# Shaping a nanobody against a putative quinol monooxygenase

The target is a putative quinol monooxygenase from Streptomyces.

Target sequence: MTGGFALIARFELRDEAAADAFDALVDQMLADIKIHEPAALAYIVHTIPDEPMSRVFYELYEDQAAFDRHQEQRHAQCFLTEAEQHISALRVTFLHPDAGKCPTGI

Starting nanobody, numbered sequentially rather than by an antibody scheme: QVQLQESGGGSVQAGGSLRLSCVASGSTSGFYRMDWYRQAPGKQRELVAGILLSGRADYGDFVKGRFTISRDNAKNTVYLQMDSLKPEDTAVYYCAAGYDSTGDEEYAYWGHGTQVTVSS

Structure prediction before any mutation:
Amino acid sequence: MTGGFALIARFELRDEAAADAFDALVDQMLADIKIHEPAALAYIVHTIPDEPMSRVFYELYEDQAAFDRHQEQRHAQCFLTEAEQHISALRVTFLHPDAGKCPTGI
Amino acid sequence: QVQLQESGGGSVQAGGSLRLSCVASGSTSGFYRMDWYRQAPGKQRELVAGILLSGRADYGDFVKGRFTISRDNAKNTVYLQMDSLKPEDTAVYYCAAGYDSTGDEEYAYWGHGTQVTVSS
Repeated sequence: MTGGFALIARFELRDEAAADAFDALVDQMLADIKIHEPAALAYIVHTIPDEPMSRVFYELYEDQAAFDRHQEQRHAQCFLTEAEQHISALRVTFLHPDAGKCPTGI
Repeated sequence: QVQLQESGGGSVQAGGSLRLSCVASGSTSGFYRMDWYRQAPGKQRELVAGILLSGRADYGDFVKGRFTISRDNAKNTVYLQMDSLKPEDTAVYYCAAGYDSTGDEEYAYWGHGTQVTVSS
């Protein structure tokens, strides 16, 4: 893989009910990403051991233009708008892919 | 490529009102948070107001109900309605936008600023 545009988004959730509602919204958005965004090369939602109210998204796009298009999608905007009531904090760290191993054929 | 452009600044007498606008343009939209900051000469930059994608807003303590932030997500525009202006509000006002739930100067995009001058 040559180049790419990546980020980590860390969400802190208000409580267990908020986490459940947040996860349902994520499922909806992921379905739309899989259908509509082939340039989103990875979009992986993580839980963190011993941190039940935290979620970490790893996102990898072909380039910044692909990320910008993702940000403009209705499903992405709806997700953030509806998720906001469940989130106590959102932190984004942008990354430049440097080196690594990626799954092939997945 | 993202550009923020402020407008609506100017001179006004104490007690007057101004409405600032900031339009985000370029290759991206959907900023989670948009803010107004201000900086007077010789002072540190301070948060005036911030607004999330949902419309939820917060304000600096000095605002005390005199200013109202709002956003139009379809136009990628944030507004600051400033009422009951005081000479102490004289500053350059900057628009900022980012993806965090709190403003972070290291990762936010910034406009070039618009001057607000309040005469007594």

All structures and binding effects here are computed predictions, and none has been measured.

## The three loops at the target surface

The first variant combines Y32F and D104E. The nanobody's Tyr32, in CDR1, rests on target Leu80, Glu84 and Leu90, while its Asp104, in CDR3, forms a salt bridge with target Arg91. The pair leaves the predicted interaction essentially alone, so the starting design remains the parent sequence. Phe32 meets target Glu84, Ile87 and Leu90, and Glu104 finds no lasting partner, suggesting that both the hydroxyl and the bridge are dispensable.

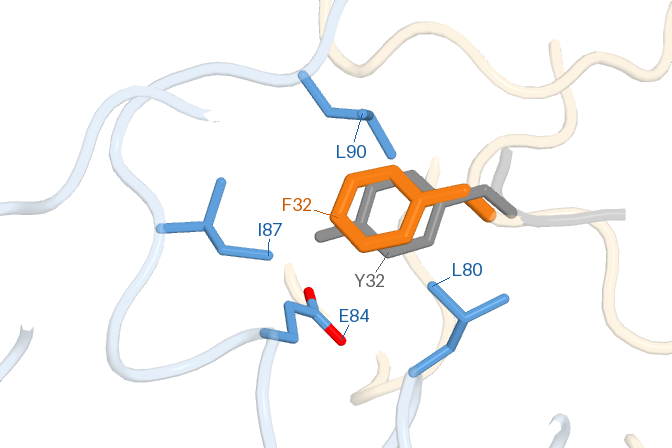
Y32F, with the old side chain gray, the new one orange, and target Leu80, Glu84, Ile87 and Leu90 blue. Each close-up shows one of several predicted models, with close polar atoms joined by dashes; the description keeps to bonds found in a majority of the models.

R56K alters a CDR2 arginine that pairs with target Glu84 but sits near the positive target Arg14. With it, D100W replaces a CDR3 aspartate that engages the target's Arg91 and Val92 backbone. Predicted affinity goes down. The model cannot place this variant reliably, so contacts offer no explanation.

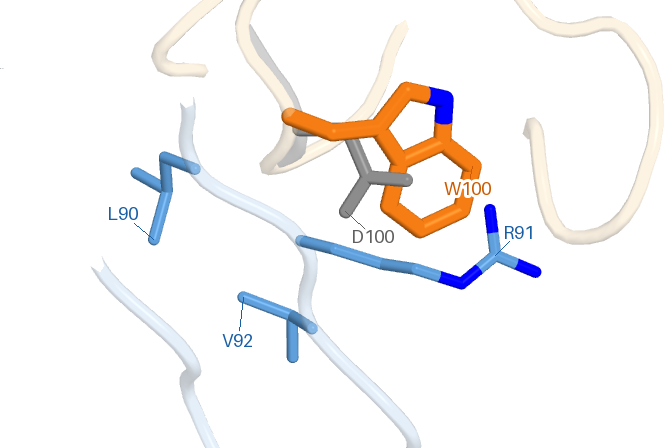
D100W beside target Leu90, Arg91 and Val92.

T28S, L52I and L53Y change residues in CDR1 and CDR2 that lean on target Asp68, Glu84 and Leu80, respectively. Set against the parent sequence, modelled binding is inferior. No dependable pose emerges, and the three mutations cannot be separated.

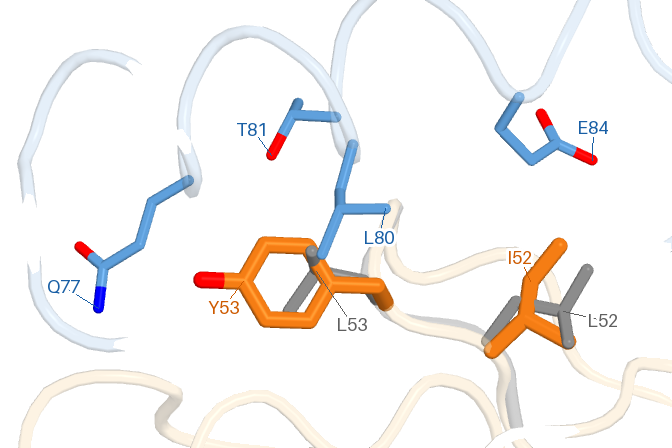
L53Y and L52I near target Gln77, Leu80, Thr81 and Glu84.

Y32P and D104G remove the ring lying against target Leu80, Glu84 and Leu90 and the bridge to target Arg91. Together they are predicted to make the nanobody bind worse. The pose is uncertain, though proline may distort CDR1 while covering less nonpolar surface.

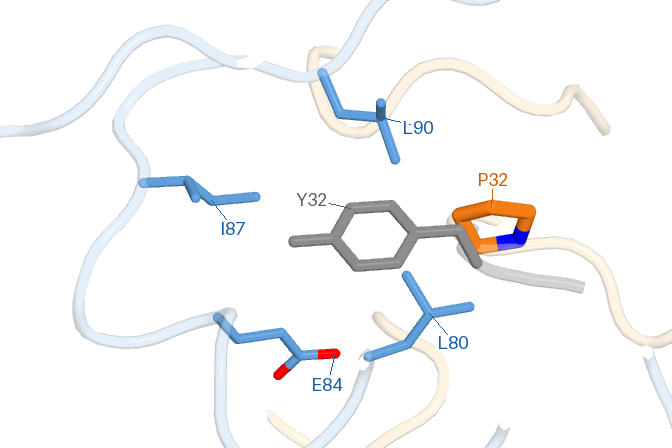
Y32P with target Leu80, Glu84, Ile87 and Leu90.

## CDR3 along the target strand

D100G, on its own, removes the side chain that pairs with target Arg91 and hydrogen-bonds to the target's Val92 backbone. It strengthens the predicted interaction, and this variant becomes the parent sequence. Gly100 only grazes target Leu90 and Val92, so its contacts do not explain the gain. Perhaps glycine's backbone freedom lets CDR3 settle against the strand with less strain.

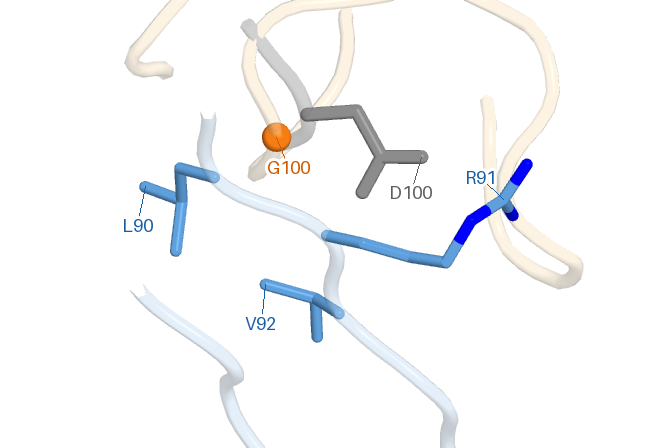
D100G alongside target Leu90, Arg91 and Val92.

Next come S101F and Y107V, both in CDR3. Ser101 pairs backbone to backbone with target Leu90 and hydrogen-bonds to that backbone through its hydroxyl too; Tyr107 touches target Phe94 and hydrogen-bonds to target His96. Computed affinity falls sharply. There is no trustworthy pose, but losing these side-chain hydrogen bonds is a plausible cost.

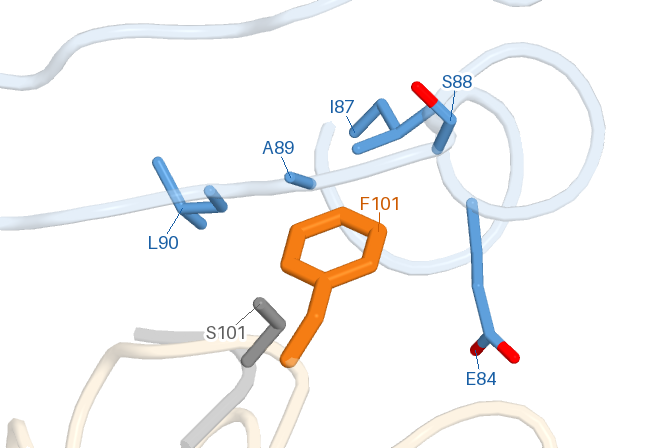
S101F laid onto the earlier design's pose, with target Glu84, Ile87, Ser88, Ala89 and Leu90.

S101V changes that same partner of target Leu90, while S29F replaces a CDR1 serine that skims target Gln71, Glu72 and Gln77. Predicted binding is far inferior to the parent sequence's, and the placement is unresolved. Valine, like phenylalanine, lacks serine's hydroxyl, although Phe29 could also be responsible.

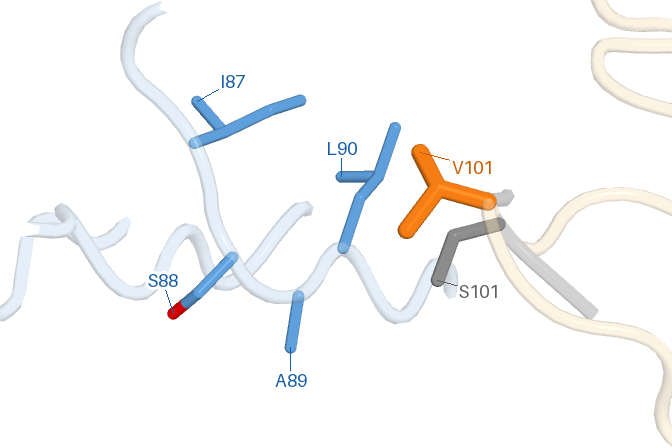
S101V next to target Ile87, Ser88, Ala89 and Leu90.

## Where helix and strand meet

G30I, Y32L and Y107E arrive together. In CDR1, Gly30 brushes target Gln71, Gln77 and Leu80, and Tyr32 covers target Leu80, Glu84 and Leu90; in CDR3, Tyr107 contacts target Phe94 and His96. The trio is predicted to make the nanobody bind better, and all three enter the parent sequence. Ile30 rests against target Gln77, Leu32 keeps tyrosine's partners, and Glu107 makes no stable contact, while the nanobody's Glu106 gains a salt bridge to target Arg91. Either the added packing or that bridge might help.

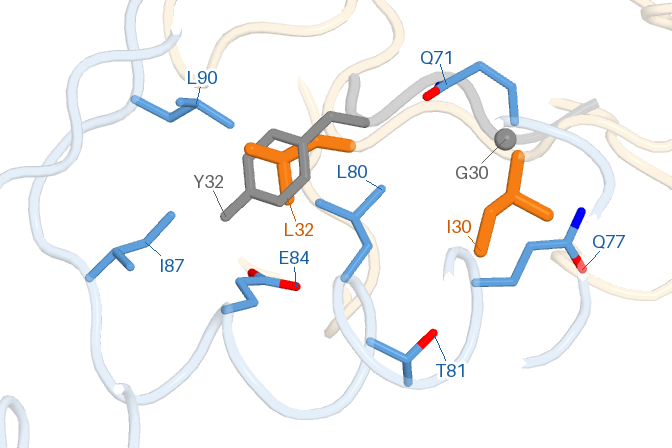
Y32L and G30I amid target Gln71, Gln77, Leu80, Thr81, Glu84, Ile87 and Leu90.

S54E, S101Y and E106T replace, respectively, a CDR2 serine hydrogen-bonded to target Glu84, the serine paired with target Leu90, and the new partner of target Arg91. They greatly weaken the modelled interaction. The nanobody docks differently, with its Glu54 disengaged, Tyr101 on target Glu84 and Ile87, and Thr106 just reaching target Ser88. Repulsion from target Glu84 and crowding at the strand could both disfavor the old pose.

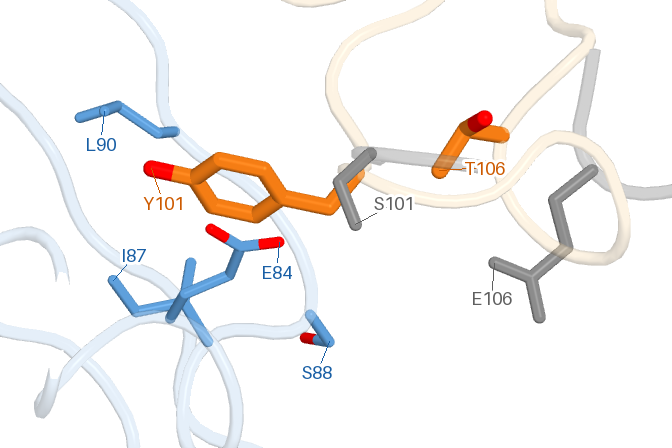
S101Y and E106T with target Glu84, Ile87, Ser88 and Leu90, the old binder laid onto the new pose.

L32Y alone restores tyrosine where leucine touches target Leu80, Glu84 and Leu90. Predicted affinity holds steady, so the parent sequence keeps leucine. The ring reaches target Ile87 instead of Leu80, and the nanobody's Glu106 loses its bridge. This largely nonpolar patch seems to accept either shape.

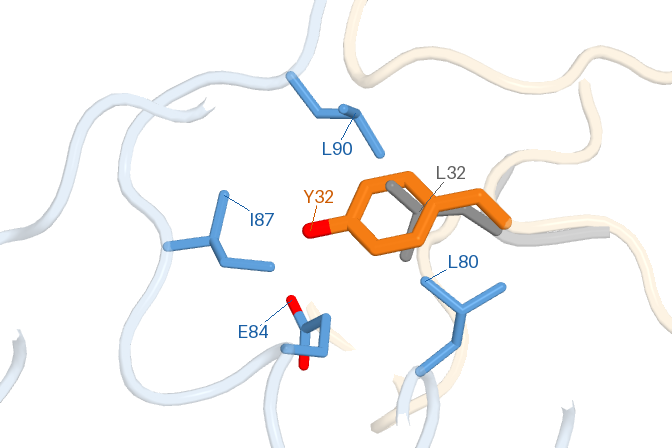
L32Y facing target Leu80, Glu84, Ile87 and Leu90.

L32Y then returns to that patch alongside Y99W and G100R. In CDR3, Tyr99 lies against target Phe67, Gln71, Val92 and Phe94, while Gly100 scarcely meets the strand. Modelled binding is inferior to that of the parent sequence. The pose shifts: Trp99 keeps target Val92 and Phe94, adding a backbone hydrogen bond to the former, but loses the two helix residues. Tyr32 contacts target Leu80 and Leu90, and Arg100 only brushes the latter. Extra bulk in CDR3 may be displacing the loop.

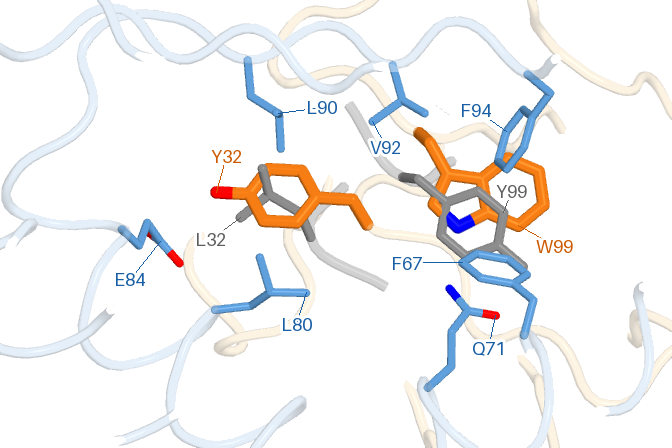
Y99W and L32Y with target Phe67, Gln71, Leu80, Glu84, Leu90, Val92 and Phe94.

F31I changes a CDR1 residue with no persistent target contact, and G100A adds a methyl group near target Leu90 and Val92. The nanobody is expected to bind worse. In a different pose, its Ile31 remains unengaged and Ala100 skims target Ser88 and Ala89. Either mutation might act through loop shape.

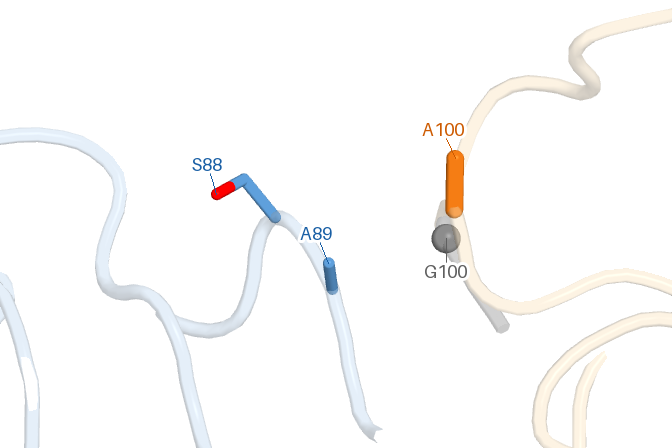
G100A near target Ser88 and Ala89, the old binder laid onto the new pose.

L32F swaps the leucine on target Leu80, Glu84 and Leu90, while D104W replaces an aspartate that by now has no stable partner. The computed interaction is about unchanged, and neither mutation is kept. Phe32 sits on target Glu84, Ile87 and Leu90, much as tyrosine does. Trp104 makes no lasting contact, which probably explains why its bulk is tolerated.

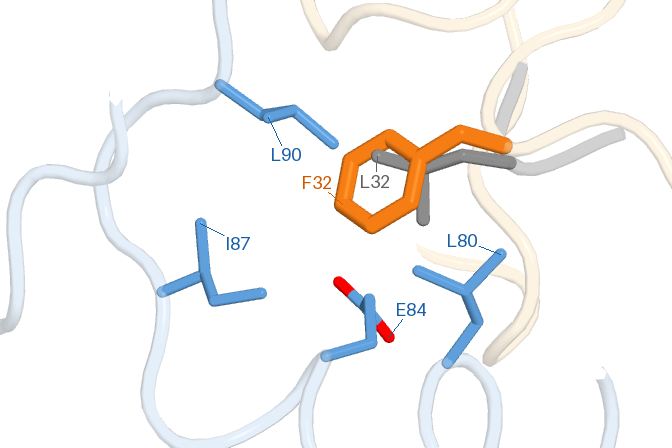
L32F against target Leu80, Glu84, Ile87 and Leu90.

## CDR1 and the target helices

I30R replaces the isoleucine resting on target Gln77, and G100D restores aspartate where glycine grazes the strand. Predicted affinity drops steeply. Arg30 hydrogen-bonds to target Gln77, and Asp100 again contacts the target's Arg91 and Val92 backbone. However, the nanobody's Glu106 loses its bridge, and its Leu53 loses a backbone hydrogen bond to target Glu84. Undoing the favorable glycine probably contributes, though arginine may share the cost.

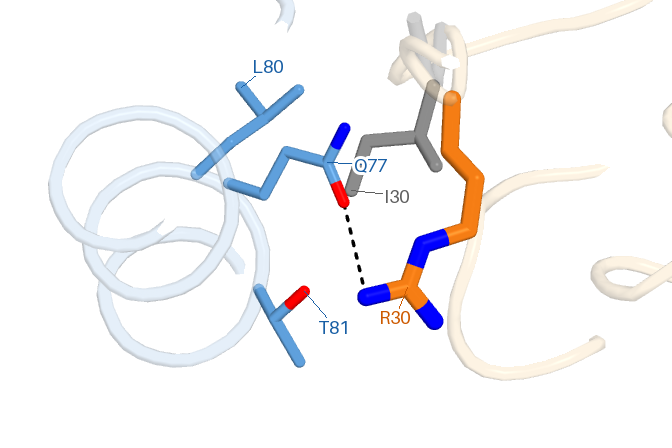
I30R beside target Gln77, Leu80 and Thr81.

S29Q lengthens a serine that hardly reaches target Asp68, Gln71, Glu72 and Gln77, and L32Y again replaces the leucine on target Leu80, Glu84 and Leu90. Modelled binding is superior, making this the parent sequence. Gln29 lies against target Gln71, Tyr32 covers target Glu84, Ile87 and Leu90, and the nanobody's Arg56 gains a hydrogen bond to the target's Ile87 backbone. Its Glu106 bridge disappears, as do the bonds from its Leu53 and Ser54 backbones to target Glu84. Since L32Y alone is neutral, glutamine's longer reach is the likely benefit, at least alongside Tyr32.

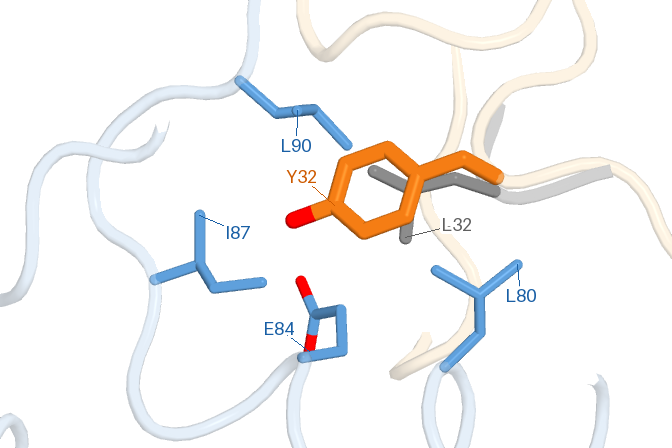
L32Y among target Leu80, Glu84, Ile87 and Leu90.

T28K changes a threonine whose backbone hydrogen-bonds to target Gln77, while Y99I removes the ring on target Phe67, Gln71, Val92 and Phe94. The pair weakens the predicted interaction severely. Lys28 keeps the backbone bond and adds contacts with target Glu72, whereas Ile99 retains the nonpolar partners but loses target Gln71. Isoleucine may fill this site poorly, although the lysine's part is not isolated.

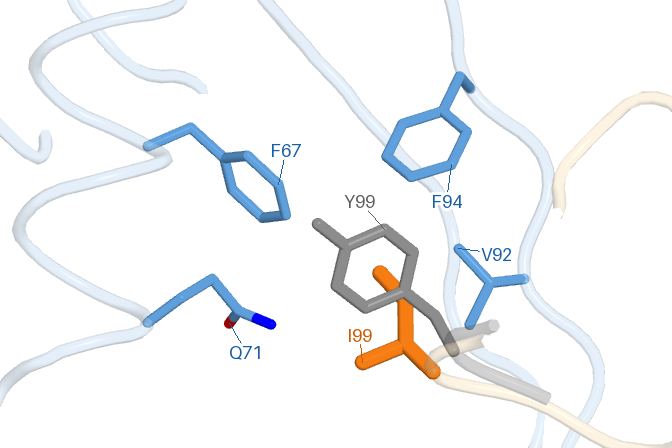
Y99I with target Phe67, Gln71, Val92 and Phe94.

T28W, Y32L and R56K alter the threonine bonded to target Gln77, the ring on target Glu84, Ile87 and Leu90, and the arginine holding target Glu84 and the Ile87 backbone. The nanobody is predicted to bind worse. It adopts another pose, with Trp28 on target Phe94, Leu32 on target Ala89 and Leu90, and Lys56 only glancing off target Glu84. Lysine may fail to reproduce arginine's hydrogen bonds, or tryptophan may not fit the original site.

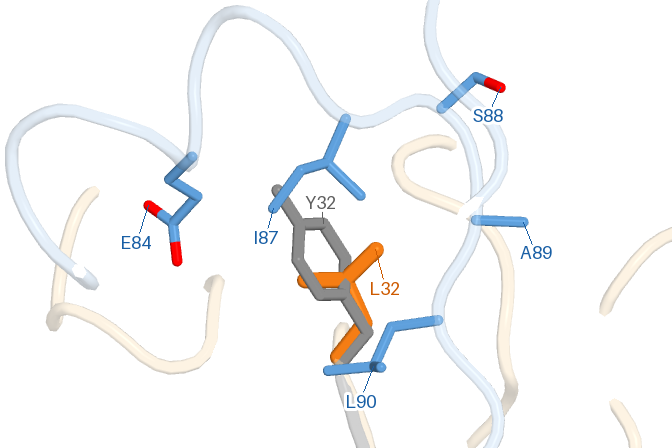
Y32L with target Glu84, Ile87, Ser88, Ala89 and Leu90, the old binder laid onto the new pose.

## The whole interface

The best design carries S29Q, G30I, D100G and Y107E. Its predicted binding is far better than the starting nanobody's, with moderate confidence in the modelled interface.

Final sequence: QVQLQESGGGSVQAGGSLRLSCVASGSTQIFYRMDWYRQAPGKQRELVAGILLSGRADYGDFVKGRFTISRDNAKNTVYLQMDSLKPEDTAVYYCAAGYGSTGDEEEAYWGHGTQVTVSS

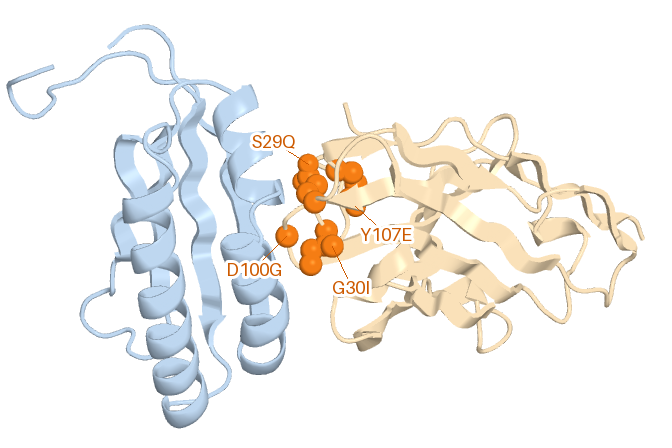
The final complex, with the target pale blue, the nanobody pale orange and side chains that differ from the start as orange spheres.

The predictions favor a binder that spans the target's helices and neighboring strand. In CDR3, that means Tyr99 against target Phe67, Gln71, Val92 and Phe94, a flexible glycine at 100, and a small, hydrogen-bonding Ser101 on target Leu90. In CDR1, they favor glutamine at 29 reaching target Gln71, isoleucine at 30 on target Gln77, and tyrosine, phenylalanine or leucine at 32. In CDR2, they favor keeping Leu53 on target Leu80, and Leu52, Ser54 and Arg56 around target Glu84.

The changes to avoid appear to be a side chain at binder position 100, bulk at 101, replacement of Tyr99, proline at 32, an acid at 54 and lysine at 56. Apart from the preference for Gly100, these cautions come from combined mutations and remain tentative.